Mutating a nanobody against a Deinococcus HIT domain protein

The most distinctive residue at this site is a strand histidine from the motif that gives HIT (histidine triad) proteins their name. The target is a HIT domain-containing protein from an unclassified Deinococcus, possibly just one domain of it, and the binder is a 121-residue nanobody. All structures and outcomes here are computed, with effects on binding read from how well the modelled interfaces rate, so nothing has been measured.

Target sequence: MTVRGCVICEKLAVLGTLPASENVWGTEHWAVVHAFDTALEGWLVLLSRTHALSYADLSDDAVQELGLVQKRLTDALRMVVGAQKTYAVTFAEHGDYPHLHVHVIPRMPDQAPEFKGPNIFKLLGVPADQAVSQERRNELAQQLNNHLNPKEQQ

Starting nanobody: QVQLVESGGGSVQAGGSLRLSCAASGVTSRIGLMGWFRQAPGKQREFVAAISVREGNTYYADSVKGRFTITRDNAKNTMYLQMDSLKPEDTAVYYCNAAEMRGYSVLGQYWGQGTQVTVSS

Computed backbone of the complex, before any changes:
Amino acid sequence: MTVRGCVICEKLAVLGTLPASENVWGTEHWAVVHAFDTALEGWLVLLSRTHALSYADLSDDAVQELGLVQKRLTDALRMVVGAQKTYAVTFAEHGDYPHLHVHVIPRMPDQAPEFKGPNIFKLLGVPADQAVSQERRNELAQQLNNHLNPKEQQ
Amino acid sequence: QVQLVESGGGSVQAGGSLRLSCAASGVTSRIGLMGWFRQAPGKQREFVAAISVREGNTYYADSVKGRFTITRDNAKNTMYLQMDSLKPEDTAVYYCNAAEMRGYSVLGQYWGQGTQVTVSS
Repeated sequence: MTVRGCVICEKLAVLGTLPASENVWGTEHWAVVHAFDTALEGWLVLLSRTHALSYADLSDDAVQELGLVQKRLTDALRMVVGAQKTYAVTFAEHGDYPHLHVHVIPRMPDQAPEFKGPNIFKLLGVPADQAVSQERRNELAQQLNNHLNPKEQQ
Repeated sequence: QVQLVESGGGSVQAGGSLRLSCAASGVTSRIGLMGWFRQAPGKQREFVAAISVREGNTYYADSVKGRFTITRDNAKNTMYLQMDSLKPEDTAVYYCNAAEMRGYSVLGQYWGQGTQVTVSS
């Protein structure tokens, strides 16, 4: 099977026209979105702005920025959704059209045992009626953005 | 297995309209995005339009914005592309696409066989 287009690259090209949940925050090298198919409020995804398949494809500046971005997001998730800690997970799969992304996942103080650690991924890819609503994701995105950009301007 | 079948292609004069259909079967809850791509002879395949399955958010390439409209009928598992104000540069084979996703991991993509659209000046 041959896959020609990267749907993530196409979404990144039109980010300015997308709902707030797909524009949580952005830096020079990273776009931050809320996962659309999760049952967990505050499940963020960092998308590399270039089409990278692994860290080896990133510039040094993008890799250095990633550490700072993850630190900032950890603080924001603590303040906005009450996360006790944050999981950061990168999969480097070369499937049809992989696009490097990093999951930044709030682990709540009362997280049920069956959803801790790797099992937290049972909360991703859930049916629409179990997923955080688009309206709620938009609210969370605004709250996170306000925390991340309190005085740096518009 | 997801199967996609396009229809509705044909020949029209510049300024005319066509409506493409993409009938989908075997669609699972993991399909997160459906859309249209096109490929003109000797050119790279390019994005045209997409629709998110759960939210109904639509996305358009700049070259078609304002002229093309993507819609989806969930009950029929059918996606449509209404193409108005057609130009000769819209001439291409149009492909229906579905992306199986979990979060932003693309697990796979499915493609139809394509339908020819020809716009004569």

Numbering runs sequentially along each chain and follows no antibody scheme. That histidine is target H101, which starts out hydrogen-bonded to S105 in the binder's CDR3. Next door, binder Y104 lies among target I8, K11, V33, F36, V45 and L47. Each round makes one mutation in the template, meaning the best design so far, and is judged against it.

Round 1. E55D shortens a CDR2 glutamate that forms a salt bridge with target R137 and rests against Q134. Predicted binding is reduced, and the model finds no reliable placement for the variant. Aspartate keeps the charge but is one methylene shorter, so it may struggle to reach the arginine.

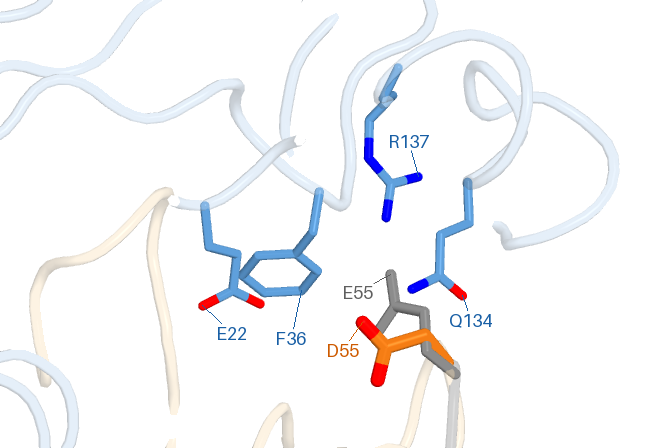
E55D laid onto the template's pose near target E22, F36, Q134 and R137, with the old side chain gray, the new one orange and target residues blue. These views use one predicted model apiece and draw its polar contacts as dashes; the text goes by what most predictions agree on, which may be fewer bonds.

Round 2. V106F puts an aromatic ring in place of a CDR3 valine that touches target I8. Predicted binding is essentially unchanged, so the template stays. The ring meets target H94 and Y97 and the pose shifts: binder F47 gains target G5 and V7, while CDR2 loses contacts with L18, P19 and Q134. The gains and losses probably cancel.

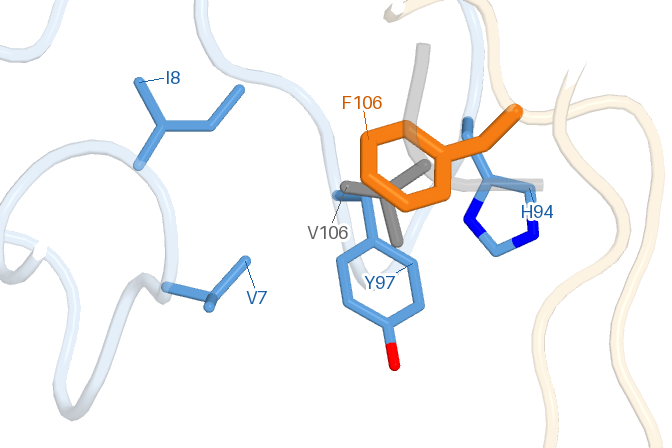
V106F with target V7, I8, H94 and Y97.

Round 3. R54K changes a CDR2 arginine that hydrogen-bonds to the backbone of target V126 and lies along P127 and A128. By the model, the variant is less likely to bind, and its pose is uncertain. Lysine is still positive, which suggests that arginine's reach or its flat, hydrogen-bonding guanidinium group matters beyond the charge.

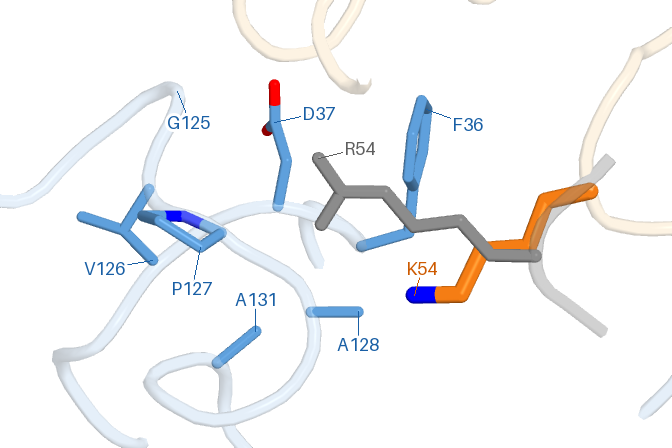
R54K beside target D37, V126, P127 and A128.

Round 4. L107G removes the side chain of a CDR3 leucine that only grazes target D96. Predicted binding drops, with no dependable pose. So faint a contact hardly explains this. The leucine may help hold CDR3 in shape, whereas glycine makes a loop more flexible.

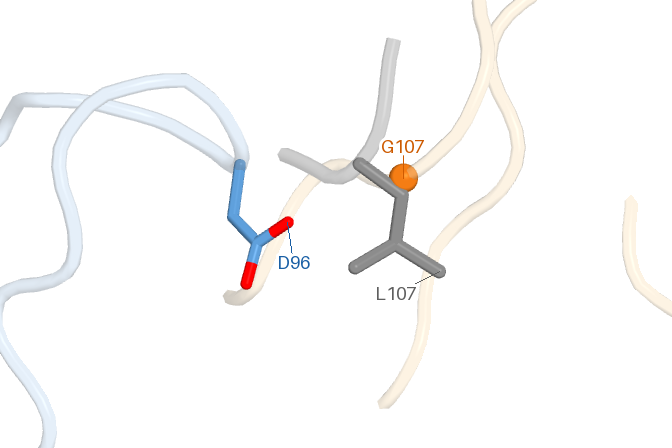
L107G next to target D96.

Round 5. R54I puts a branched hydrophobic residue where the binder's arginine meets target V126, P127 and A128. The model rates binding as less likely and cannot settle on a complex. Isoleucine could in principle pack against proline, but its side chain is short and cannot donate the hydrogen bond to V126.

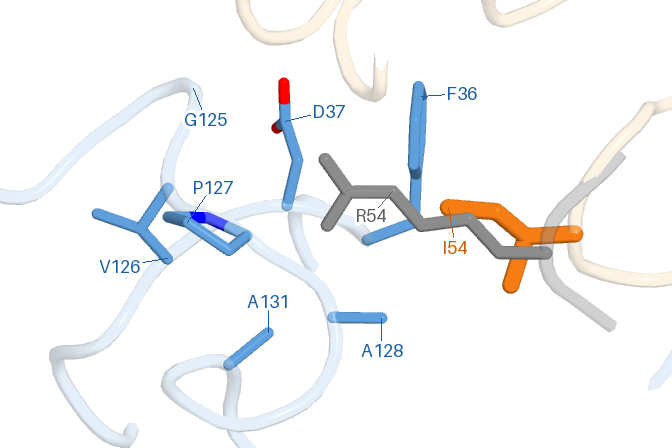
R54I with the target stretch from G125 to A128.

Round 6. R102I replaces a CDR3 arginine that hydrogen-bonds to the backbone of target F121 and leans on L124. The prediction is about level, and the template is retained. Isoleucine loses the hydrogen bond but still contacts L124, and binder Y59 picks up target K11. Nonpolar packing seems able to compensate in this setting.

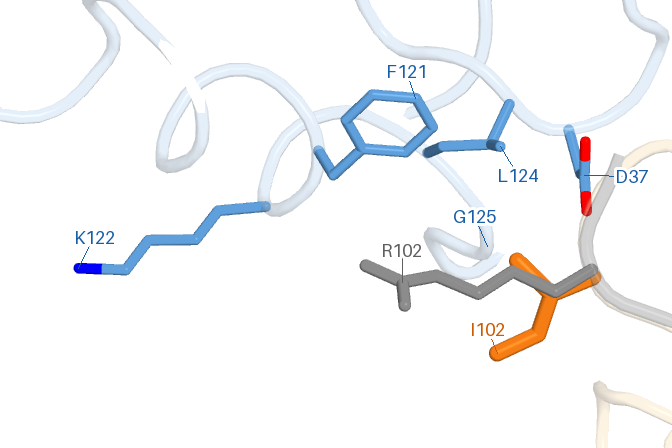
R102I near target F121, K122 and L124.

Round 7. R54G strips away the CDR2 side chain that bonds to target V126 and covers P127 and A128. Predicted binding is reduced, and no convincing pose emerges. With lysine and isoleucine also falling short, the position appears to need arginine's combination of length and hydrogen bonding.

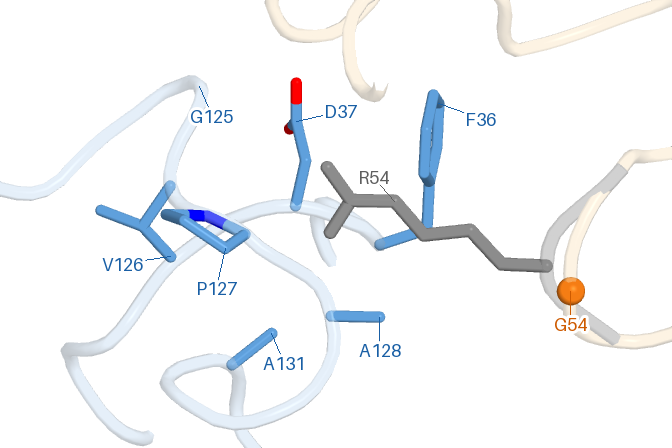
R54G alongside target V126, P127, A128 and A131.

Round 8. R102G takes the side chain off the CDR3 residue that contacts target F121 and L124. This variant is less likely to bind, by the model, and cannot be placed with confidence. Isoleucine at least kept the L124 packing. Glycine offers neither that nor the side-chain hydrogen bond, and it may loosen the loop too.

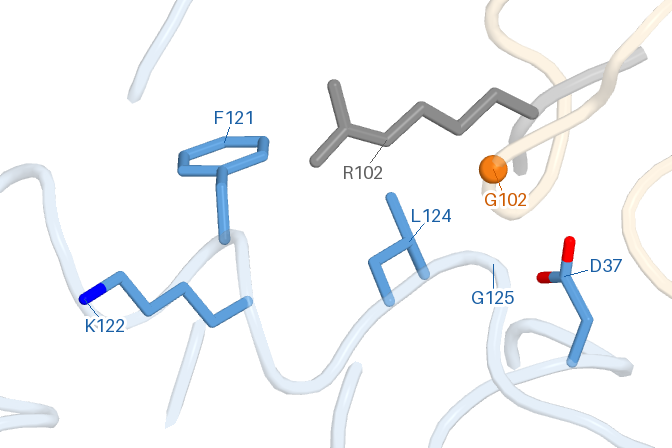
R102G with target D37, F121 and L124.

Round 9. Q109W exchanges a CDR3 glutamine, hydrogen-bonded to the backbone of target G5, for tryptophan. Predicted binding hardly moves, and the mutation is not kept. The indole settles on target V7, while binder S29 and N57 gain contacts with target P127 and L18. Binder E55 also comes near the like-charged target E22. It looks like an even trade of polar interactions for packing.

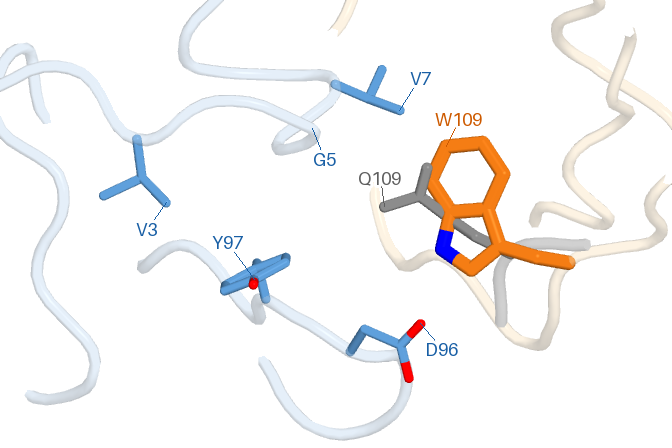
Q109W among target G5, V7, D96 and Y97.

Round 10. S29F enlarges a CDR1 serine that has no consistent contact with the target. Predicted binding improves, and this becomes the template. The phenylalanine lies on target V126 and P127, plausibly covering nonpolar loop surface that serine is too small and polar to use. Elsewhere, binder F37 gains target G5 and N57 gains L18, although Q109 loses its bond to G5 and E55 approaches target E22.

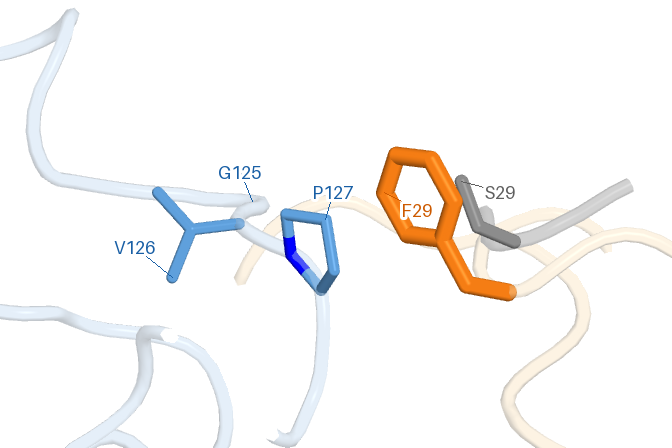
S29F beside target G125, V126 and P127.

Round 11. G103E adds an acidic side chain to a CDR3 glycine whose backbone hydrogen-bonds to target D37. Predicted binding falls sharply, leaving no trustworthy pose. The close backbone approach probably leaves little room for a side chain, and a carboxylate beside D37 would add repulsion.

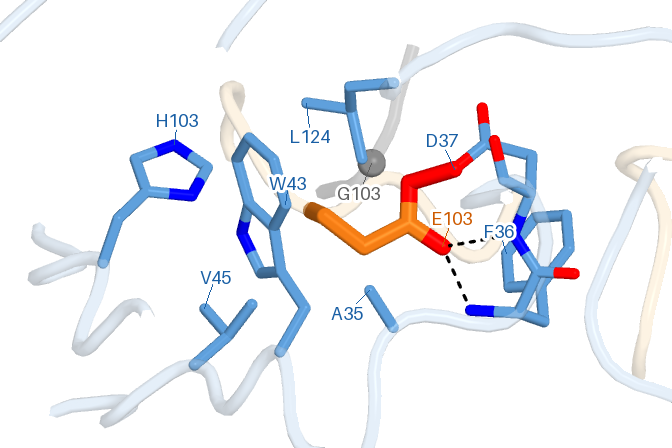
G103E with target F36, D37, W43 and V45.

Round 12. R54G is tried on the template carrying F29, where the binder's arginine bonds to the backbone of target V126 and touches D37, P127 and A128. The model finds binding far less likely and gives no reliable complex. Although F29 grips the same target loop, it apparently cannot stand in for the arginine.

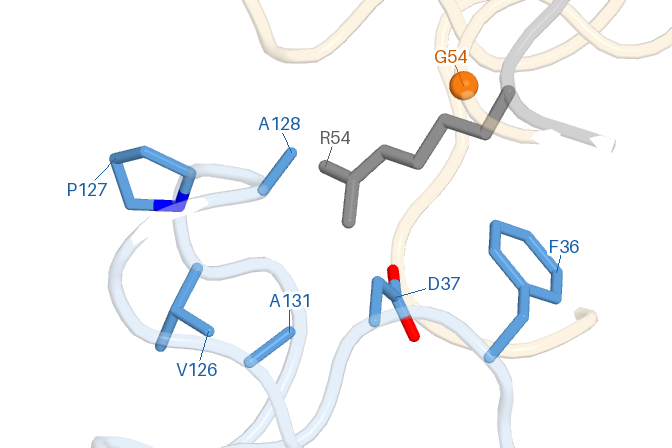
R54G near target D37, V126, P127 and A128.

Round 13. F29D swaps the CDR1 ring lying on target V126 and P127 for a small acid. Predicted binding is reduced. Aspartate makes no lasting target contact, and a new one between binder E55 and target F36 does not make up the difference. Together with the original serine, this suggests that the patch favors a large nonpolar partner.

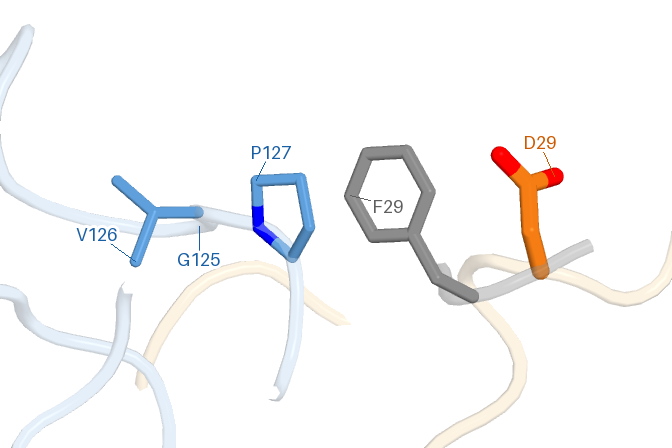
F29D next to target G125, V126 and P127.

Round 14. G103I places a hydrophobic side chain on the CDR3 glycine that bonds through its backbone to target D37. The variant is much less likely to bind, by the model, and its placement is unresolved. Since an uncharged residue fares badly too, crowding or a backbone shape that suits glycine is a better explanation than charge alone.

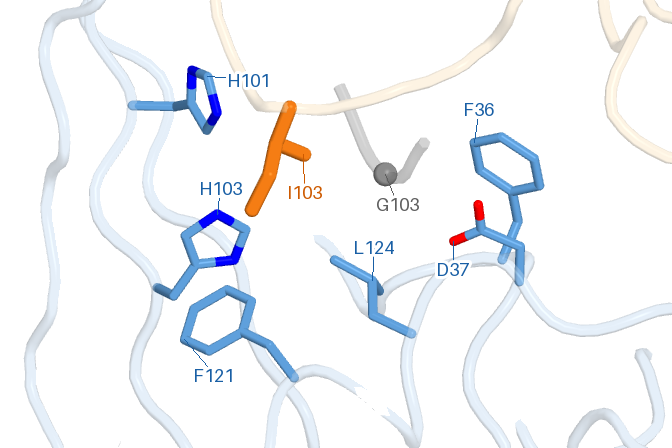
G103I laid onto the template's pose, with target F36, D37, H101 and H103.

Round 15. V106F is made on the F29 template, in which this CDR3 valine contacts target V7. Predicted binding is improved, and the mutation joins the template. The ring itself only brushes target V7 and H94. The framework gains more, with binder F37, Q44 and R45 meeting target V3, R4 and M1 respectively, though F37 leaves G5 and Y59 loses a hydrogen bond to K11. The benefit may come from reseating the nanobody, and the neutral result in round 2 suggests it depends on context.

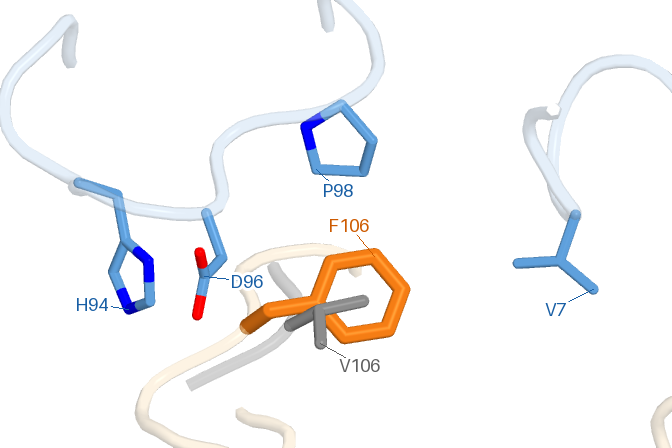
V106F with target V7, H94, D96 and P98.

Round 16. L107I moves the branch point of a CDR3 leucine that now rests on target H94. Predicted binding goes down. Isoleucine has no stable target contact, and although binder Y104 gains target F36, the framework loses the Q44 contact with target R4 and the salt bridges from E46 to R4 and K65 to E10. As with glycine, leucine's shape may be needed to support the loop and the pose.

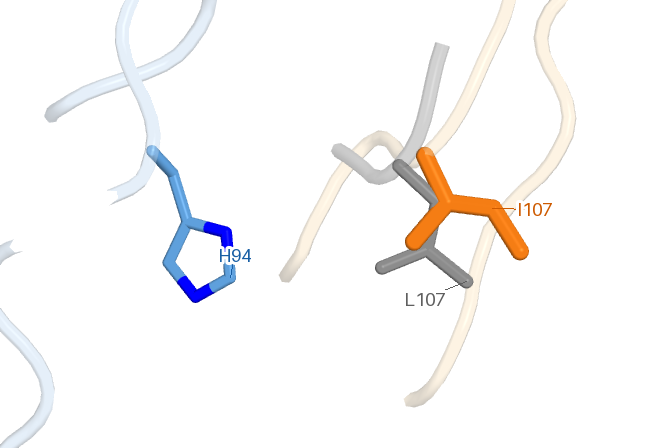
L107I beside target H94.

Round 17. R102L replaces the CDR3 arginine, which in this template packs against target F121 and L124 and hydrogen-bonds to both backbones. By the model, binding becomes less likely. Leucine keeps only the L124 packing, and binder Q44 loses target R4 while R54 gains P127. The arginine does more here than when isoleucine was tolerated, which may explain the cost, though side-chain shape could also matter.

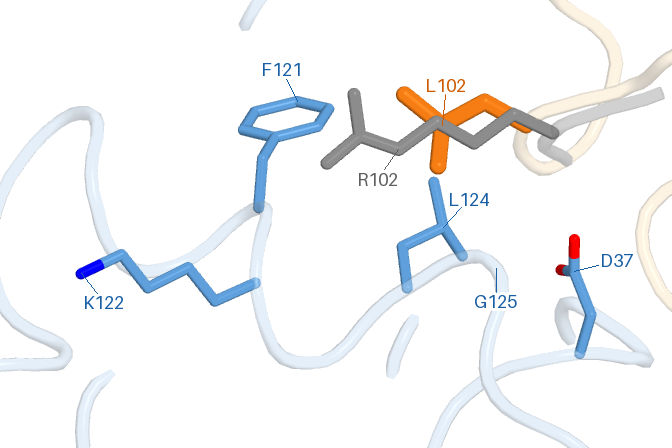
R102L with target F121, K122, L124 and G125.

Round 18. N57L changes a CDR2 asparagine touching target L18 to a nonpolar residue of similar size. Predicted binding is improved, and the variant becomes the template. Leucine lies against target P19 and E22, and binder R54 gains contact with P127. A proline ring and the aliphatic part of a glutamate probably suit leucine better than a polar amide.

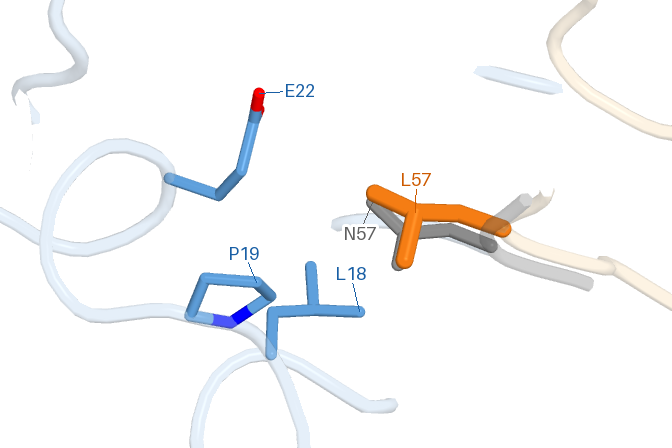
N57L near target L18, P19 and E22.

The best design overall carries S29F, V106F and N57L. By the model it is far more likely to bind than the starting nanobody, although confidence in its interface is only moderate.

Final nanobody: QVQLVESGGGSVQAGGSLRLSCAASGVTFRIGLMGWFRQAPGKQREFVAAISVREGLTYYADSVKGRFTITRDNAKNTMYLQMDSLKPEDTAVYYCNAAEMRGYSFLGQYWGQGTQVTVSS

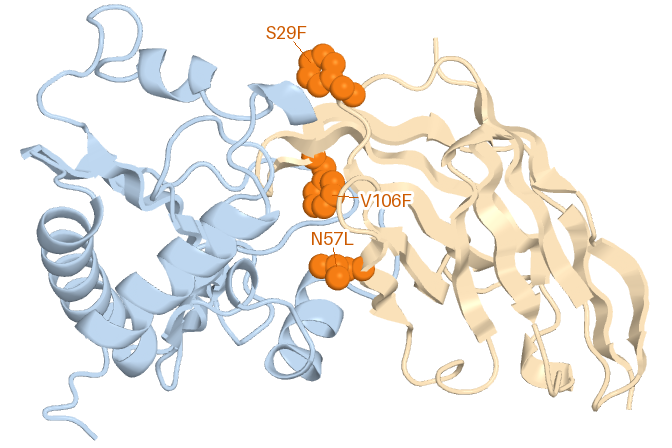
The whole final complex, with the target pale blue, the binder pale orange and the side chains that differ from the start as orange spheres.

For this target, the predictions favor a binder that keeps its polar anchors and adds nonpolar packing around them. The clearest preferences are glycine at binder 103, whose backbone meets target D37, and arginine at 54, which bonds to the backbone of target V126. Glutamate at 55 is preferred over aspartate opposite target R137. Arginine at 102 serves target F121 and L124, though isoleucine is tolerated on the starting design, and leucine is favored at 107.

The modelled gains come from an aromatic ring at binder 29 over target V126 and P127, leucine at 57 against P19 and E22, and, depending on context, phenylalanine at 106, which ends up against target Y97. Binder Y104 in its largely hydrophobic pocket, S105 at target H101, and the framework salt bridges from E46 and K65 to target R4 and E10 also carry the final interface, but no mutation tests them directly.

The predictions argue against adding a side chain at binder 103, replacing R54 even with lysine, cutting 102 or 107 down to glycine, or putting a small polar or acidic residue at 29. Even conservative swaps such as E55D and L107I reduce predicted binding, so length and shape deserve as much attention as chemical class.